Substitutions in a minibinder against a Lutibacter TonB-dependent receptor

The target was a TonB-dependent receptor from Lutibacter sp.

Target sequence: MKTFQLALLLFSSTLVHSQSYNIGSLLAGMHKNGEIKGVVFDNETNNQPLLFANVAVKNSSFTTTTNSDGSFLLKIKPGIYTLVFSFIGYKTIEVQNVKVIASETTEHNQTLLALNLESNISSVN

Starting minibinder sequence: SREEALKEHRRKTRRALREGRLPPRVTRLLGGLSDEDLDEYYDYSFAGLNEEFLYKIARRRAAA

This is the structural model for those sequences.
């Protein structure tokens, strides 16, 4: 047991010496936030960018709205998330299994589909 | 704070409406809302319940 532990420690020490710069940097990067970015498009207007749409992480308080160019950016811890894209007059879309990797940017562009507003509004009696 | 978030949402929404950069359907739906309705829309949009908000507003208008 001691000889195995000593060999493991020596191997780790040698590996750490030759890779300590990269391993330390890698471990620090694994705890940093990642990013999700993209552009939301409007199917009704031939995929023009969709301003002021909501992008949220399901079951969390993380949310943002799209900018004037339709872009959005979320900074969030590493993990796997469901994104919720919503806007009034458009069908809400959930995108499952969005993977966020520390210190990396995940790109996801989304097109929203316009609802049939006559059905939704005109049904009021 | 939530109050400050609501105030910012109102300001951004009113600005976007004035600038005419929103889709016509969005302008039609939001342009007639009071500040109180916009605050409620903010809450519904966080939950992804925009269709439910439309039904609620439509029912409210029918009852008035």

All structures and binding effects described here were predicted by computation, and none was measured in a laboratory.

The first candidate carried His9Met in helix 1, which made for a better predicted binder than the starting design. The histidine had no stable contact with the target, whereas the methionine lay against target Phe52. A flexible, nonpolar side chain suits an aromatic ring, which may explain the gain in this setting. His9Met was carried forward into the baseline, meaning the best design so far, from which each new candidate was made.

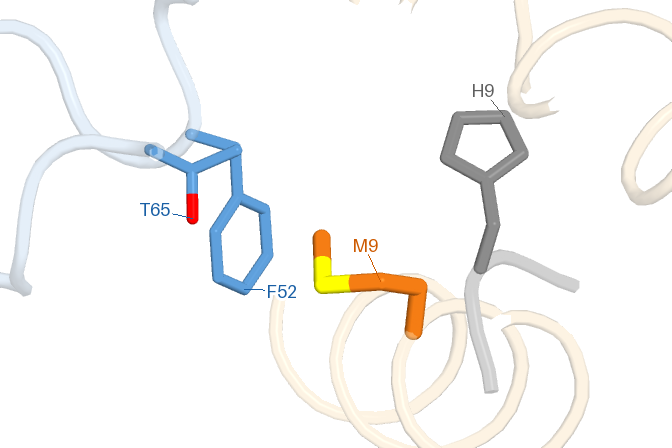
His9Met is shown near target Phe52 and Thr65, with the old side chain in gray, the new one in orange and target residues in blue. Here and below, any dashes link polar atoms that lie close in one sampled model; the text follows the consensus of the predictions, so the two can differ.

The predicted binding of the Leu29Ile candidate paralleled that of the baseline. Both isomers reached from helix 2 to target Ile88 and Leu117, suggesting that either shape could serve this hydrophobic patch. In helix 4, binder Asn50 and Ala58 gained contacts with target Ile88 and Val124, respectively, while binder Phe53 and Leu54 lost theirs with target Ile88 and Leu117. Leu29 was retained.

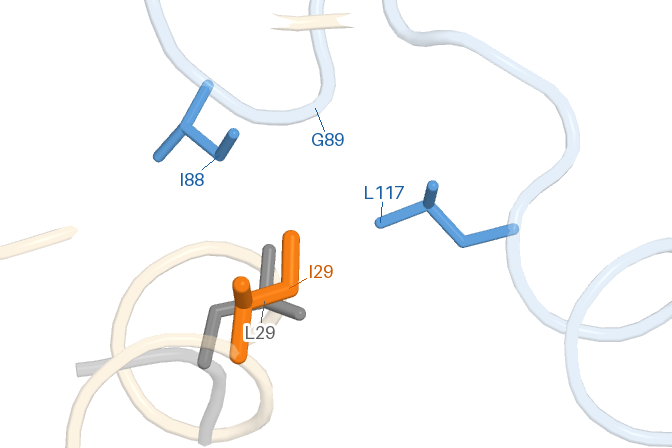
Leu29Ile is shown with target Ile88, Gly89 and Leu117.

Against the target, the Tyr42Met candidate was predicted to perform worse than the baseline. The tyrosine, in helix 3, had only grazed target Phe52, and the methionine found no lasting partner. Binder Arg21 also lost its contact with target Leu51, as did binder Leu54 with target Leu117, although other contacts formed. The aromatic ring may have helped position the surrounding interface, and it was kept.

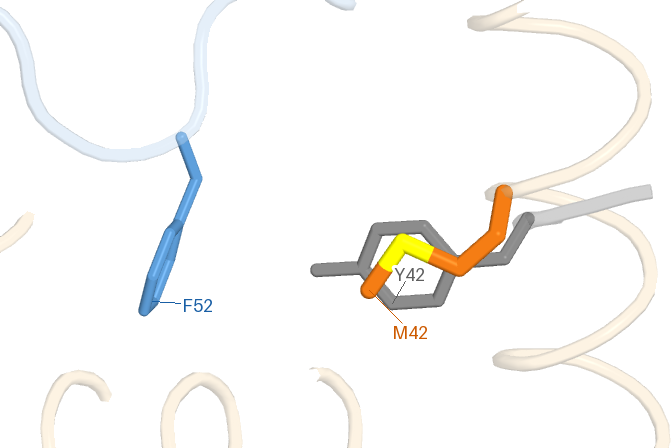
Tyr42Met is shown with target Phe52.

When placed in the baseline, Leu29Lys appeared unfavorable to predicted binding. The lysine still lay against target Ile88 but touched target Gly89 in place of Leu117. Among other losses, binder Arg25 gave up its hydrogen bond to the backbone of target Gly89. Since isoleucine had been tolerated, the likely difficulty was placing a charge beside nonpolar side chains. The substitution was not adopted.

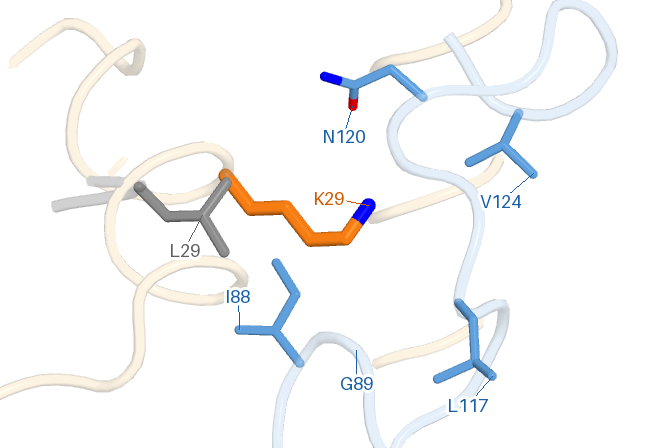
Leu29Lys is shown with target Ile88, Gly89, Leu117, Asn120 and Val124.

Val26Leu made for a far worse predicted binder than the baseline. The valine, in helix 2, had rested against target Phe87. With leucine, the binder could not be placed reliably on the target, so no new contacts could be assigned. Both residues are hydrophobic, and one plausible reading is that the site had room for compact valine but not for a longer side chain. Val26 stayed.

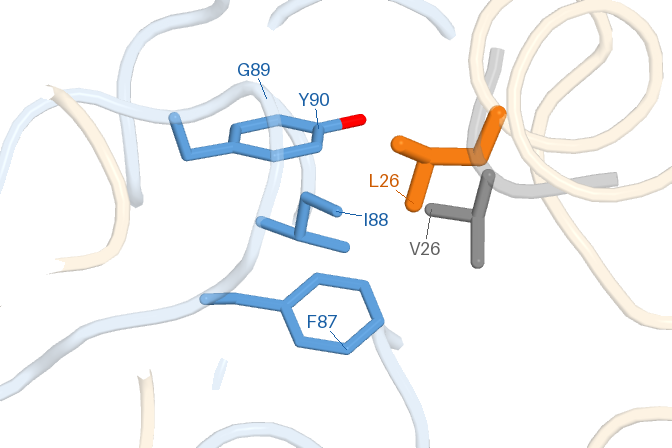
Val26Leu is shown with target Phe87, Ile88, Gly89 and Tyr90.

In predicted binding, the Ser45His candidate outperformed the baseline. The serine, in helix 3, had made only glancing contact with target Asn54. The histidine hydrogen-bonded to the backbone of target Phe52 and lay against target Ala53 and Asn54, while its own backbone hydrogen-bonded to that asparagine. Elsewhere, binder Arg25 reached target Leu117, and binder Asn50 reached target Ile88. The imidazole ring probably suited this target strand by offering both a flat surface and hydrogen bonding at a longer reach. Ser45His joined His9Met in the baseline.

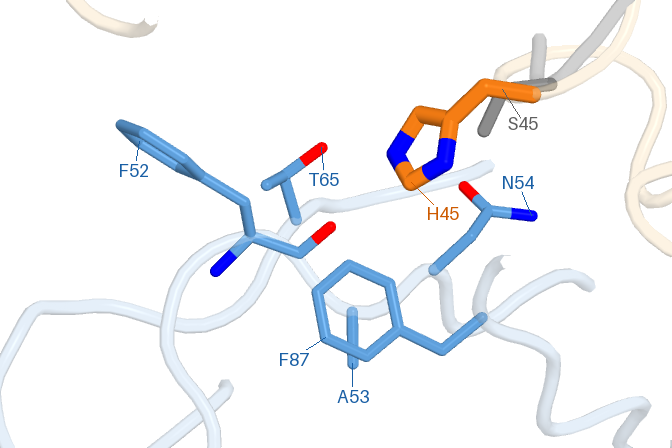
Ser45His is shown with target Phe52, Ala53, Asn54, Thr65 and Phe87.

The Leu22Phe candidate was computed to perform on par with the new baseline. From the loop before helix 2, the leucine had contacted target Leu51, and the phenylalanine extended this to target Phe52 and Phe87. Binder Arg21 also gained hydrogen bonds to target Gln48 and Ser68. However, binder Pro23 parted from target Phe87 and binder Val26 from target Ile88, so the larger ring may have gained its contacts at its neighbors' expense. Leu22 was kept.

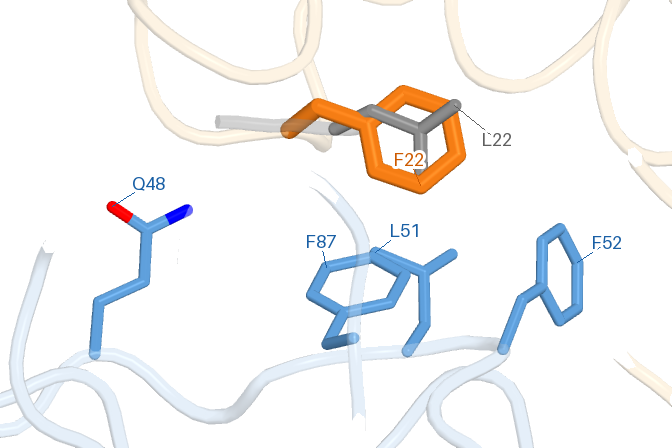
Leu22Phe is shown with target Gln48, Leu51, Phe52 and Phe87.

Phe46Gln, introduced into the baseline, seemed inconsequential for predicted binding. Both side chains only brushed target Asn54, Thr63 and Thr65 from helix 3. Among the shifts nearby, binder His45 exchanged target Ala53 for Thr65, and binder Asn50 gained a hydrogen bond to the backbone of target Ile88. The phenyl ring apparently contributed little at this polar edge of the site. The baseline was unchanged.

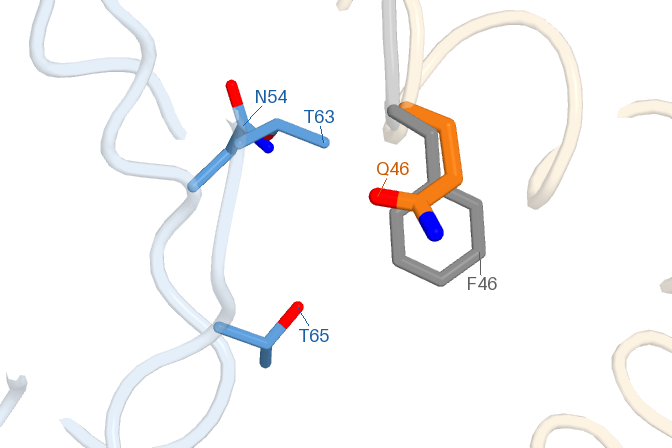
Phe46Gln is shown with target Asn54, Thr63 and Thr65.

At the same position, Phe46His made for an essentially unchanged binder in the predictions. The histidine lightly touched target Asn54 and Thr63. Binder Asn50 again gained the hydrogen bond to target Ile88, while binder Pro23 and His45 lost contact with target Phe87 and Ala53, respectively. The similar results for three different side chains suggested that this position supplied no important specific interaction. Phe46 remained.

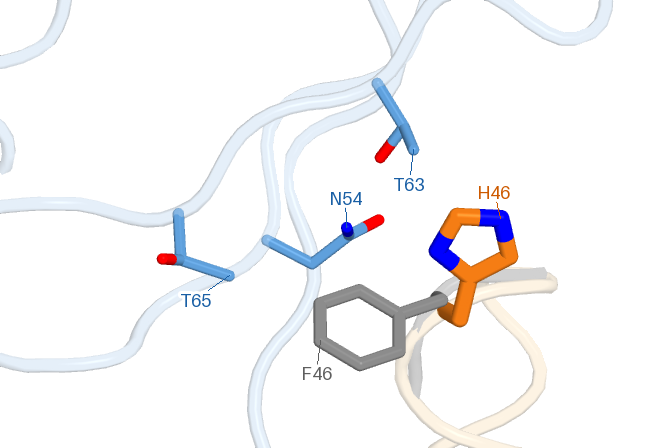
Phe46His is shown with target Asn54, Thr63 and Thr65.

The Arg25Ile candidate underperformed the baseline in modelled binding. From helix 2, the arginine had formed a salt bridge with target Glu44 and hydrogen bonds to the backbone of target Gly89 and Leu115, while lying along target Gly89, Tyr90, Ala114 and Leu117. The isoleucine kept only the packing against Gly89 and Tyr90. A short, uncharged side chain cannot replace the polar interactions of a guanidinium group, which probably accounted for the decline. Arg25 was retained.

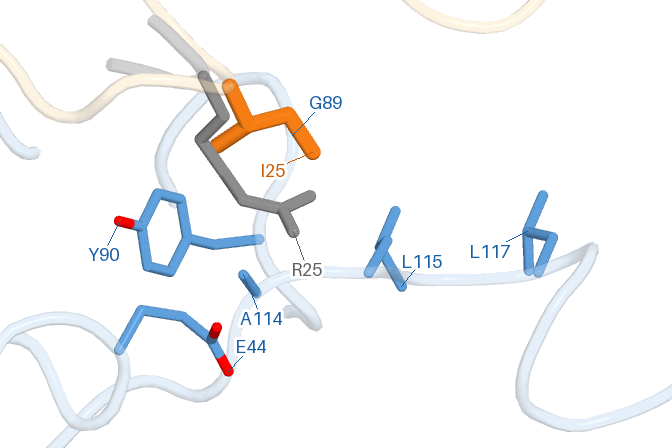
Arg25Ile is shown with target Glu44, Gly89, Tyr90, Ala114, Leu115 and Leu117.

Against the target, the Leu54Ala candidate was predicted to perform far better than the baseline. The leucine, in helix 4, had contacted target Ile88, whereas the alanine met target Leu117. Binder Ala16 and Leu22 now lay against target Phe52, and binder Asn50 hydrogen-bonded to the backbone of target Ile88. In exchange, binder Met9, Pro23 and Arg25 lost contact with target Phe52, Phe87 and Leu117, respectively. Such widespread changes suggested that removing bulk let the whole binder settle differently around the target loop bearing Ile88. Leu54Ala entered the baseline alongside His9Met and Ser45His.

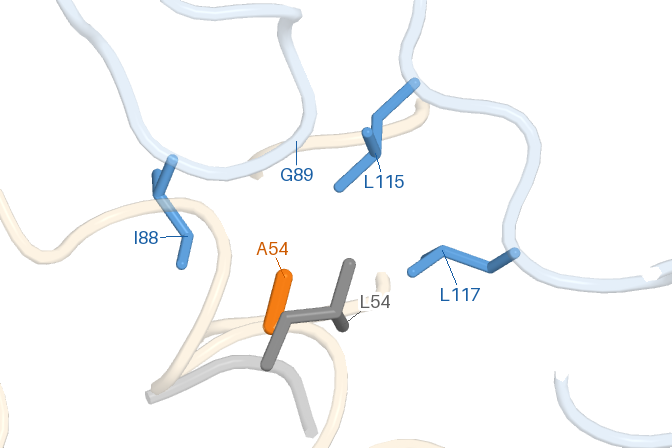
Leu54Ala is shown with target Ile88, Gly89, Leu115 and Leu117, with the old binder superimposed on the new pose.

When placed in this baseline, Met9Arg appeared to make little difference to predicted binding. The methionine no longer had a persistent target contact, and the arginine made none either. In helix 4, binder Arg59 gained a contact with target Ile121, while binder Ala54 lost its contact with target Leu117. A charge was probably tolerated because position 9 now lay outside the main interface. Met9 was kept.

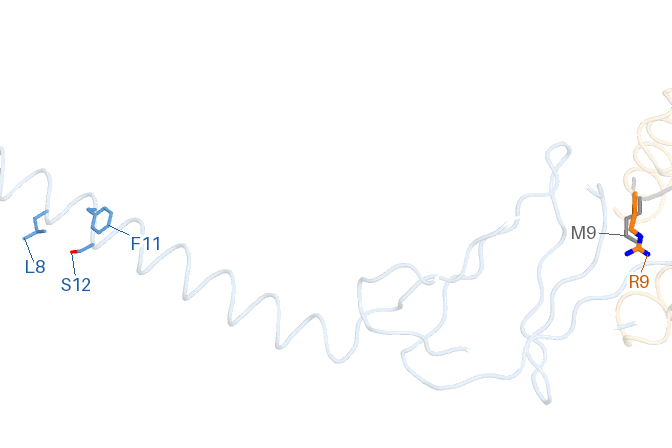
Met9Arg is shown with target Leu8, Phe11 and Ser12.

Phe46Pro made for a much poorer predicted binder. The phenylalanine had skimmed target Asn54 and Thr65, and the proline was similarly loose against target Asn54, Ala56 and Ser86. Although some contacts formed elsewhere, binder His45 lost its packing against target Asn54, and binder Asn50 lost both its packing and its hydrogen bond with target Ile88. Proline restricts the backbone and lacks the amide hydrogen used in helical bonding. Given the tolerance for glutamine and histidine, distortion of helix 3 was the likely cause. The candidate was set aside.

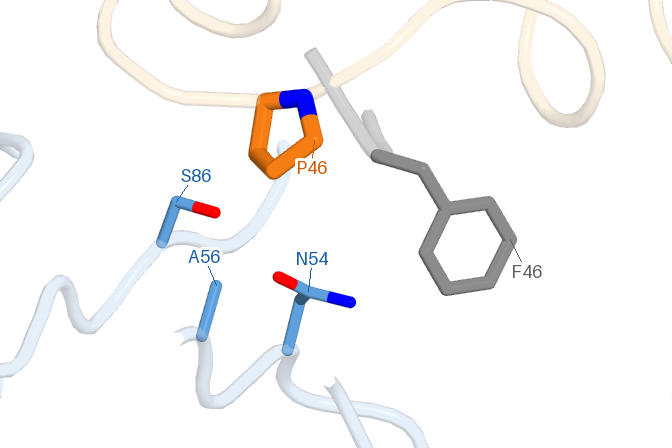
Phe46Pro is shown with target Asn54, Ala56 and Ser86, with the old binder superimposed on the new pose.

The computed binding of the Met9Leu candidate fell far below that of the baseline. Neither residue engaged the target consistently, and the only other change was an added contact between binder Pro23 and target Phe87. The contacts did not explain so large a loss, particularly where arginine had been tolerated. Met9 again stayed.

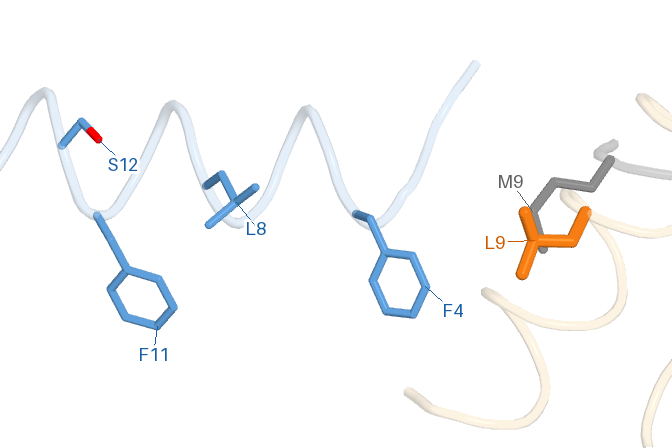
Met9Leu is shown with target Phe4, Leu8, Phe11 and Ser12.

The Tyr55Arg candidate was predicted to perform about as well as the baseline. The tyrosine, in helix 4, had rested against target Leu115, Leu117 and Asn120 and hydrogen-bonded to the last of these. The arginine made only faint contact with target Leu115, Asn116 and Leu117, and binder Ala58 parted from target Ile121. These interactions may therefore have mattered less than their extent suggested. Tyr55 was left in place.

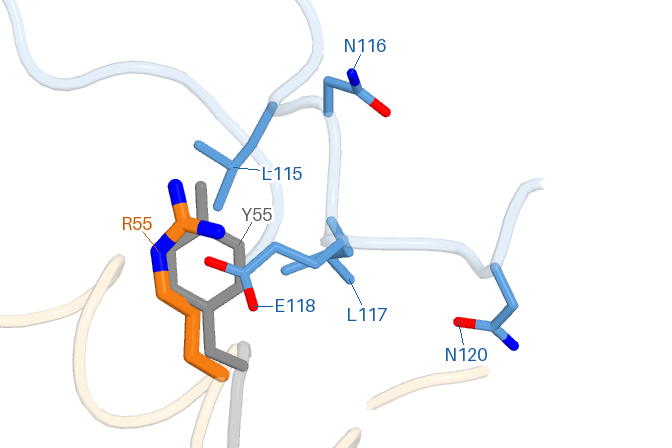
Tyr55Arg is shown with target Leu115, Asn116, Leu117, Glu118 and Asn120.

Arg25Tyr, introduced into the baseline, seemed strongly unfavorable to predicted binding. The tyrosine preserved the packing against target Gly89, Tyr90 and Ala114, but lost the salt bridge to target Glu44 and the hydrogen bond to the backbone of target Leu115. Binder Leu22 also separated from target Phe52. Together with Arg25Ile, this implied that covering the surface was insufficient without arginine's charge and hydrogen bond donors. The arginine was kept.

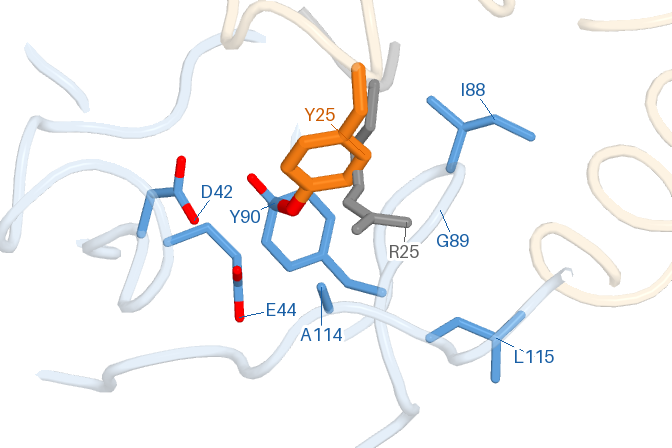
Arg25Tyr is shown with target Asp42, Glu44, Ile88, Gly89, Tyr90, Ala114 and Leu115.

Against the target, Asn50Phe made for a far worse binder in the predictions. The asparagine, in helix 4, had fitted against target Ser86, Phe87 and Ile88, hydrogen-bonding to Ser86 and to the backbone of Ile88. The phenylalanine touched the same residues and also target Asn54, but could form neither bond. Its bulky ring probably covered polar groups without giving them a partner. Asn50 was retained.

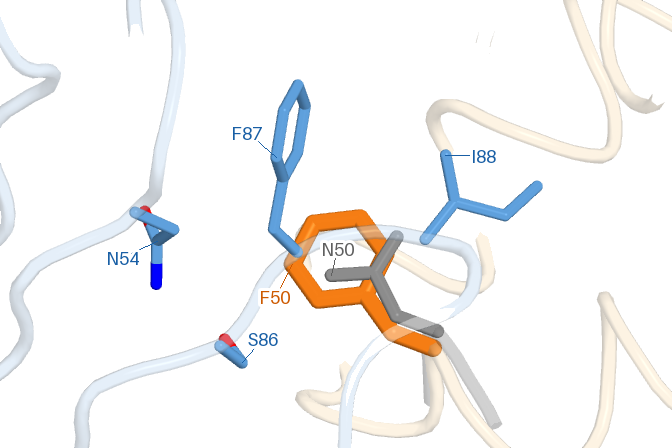
Asn50Phe is shown with target Asn54, Ser86, Phe87 and Ile88.

The best design of the series combined His9Met, Ser45His and Leu54Ala. It was predicted to bind far better than the starting design, and its interface was modelled with confidence.

Final minibinder sequence: SREEALKEMRRKTRRALREGRLPPRVTRLLGGLSDEDLDEYYDYHFAGLNEEFAYKIARRRAAA

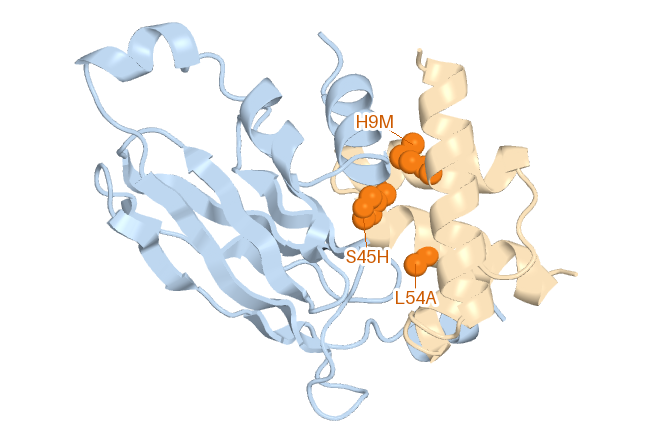
The final complex is shown with the target in pale blue, the binder in pale orange and the side chains of binder Met9, His45 and Ala54 as orange spheres.

Overall, the predictions favored a binder that surrounded target Ile88 with nonpolar and aromatic side chains, supplied by binder Val26, Leu29, Leu30, Tyr41 and Phe53. Binder Ala16, Arg21, Leu22 and Pro23 covered a second hydrophobic patch at target Leu50, Leu51 and Phe52. Fit appeared to matter more than bulk: valine was strongly preferred to leucine at binder position 26, as was alanine to leucine at 54, while position 29 accepted leucine or isoleucine and a larger ring at 22 brought no advantage.

Around these patches, the predictions favored specific polar side chains on the binder: arginine at 25 for target Glu44 and the Leu115 backbone, asparagine at 50 for target Ser86 and the Ile88 backbone, and histidine at 45 against target Asn54. Binder position 46 tolerated glutamine or histidine, and 55 tolerated arginine. The binder changes to avoid, according to the predictions, were trading Arg25 or Asn50 for residues that only packed, placing lysine at 29 or proline at 46, replacing Tyr42 with methionine and, for reasons the contacts left unclear, placing leucine at 9.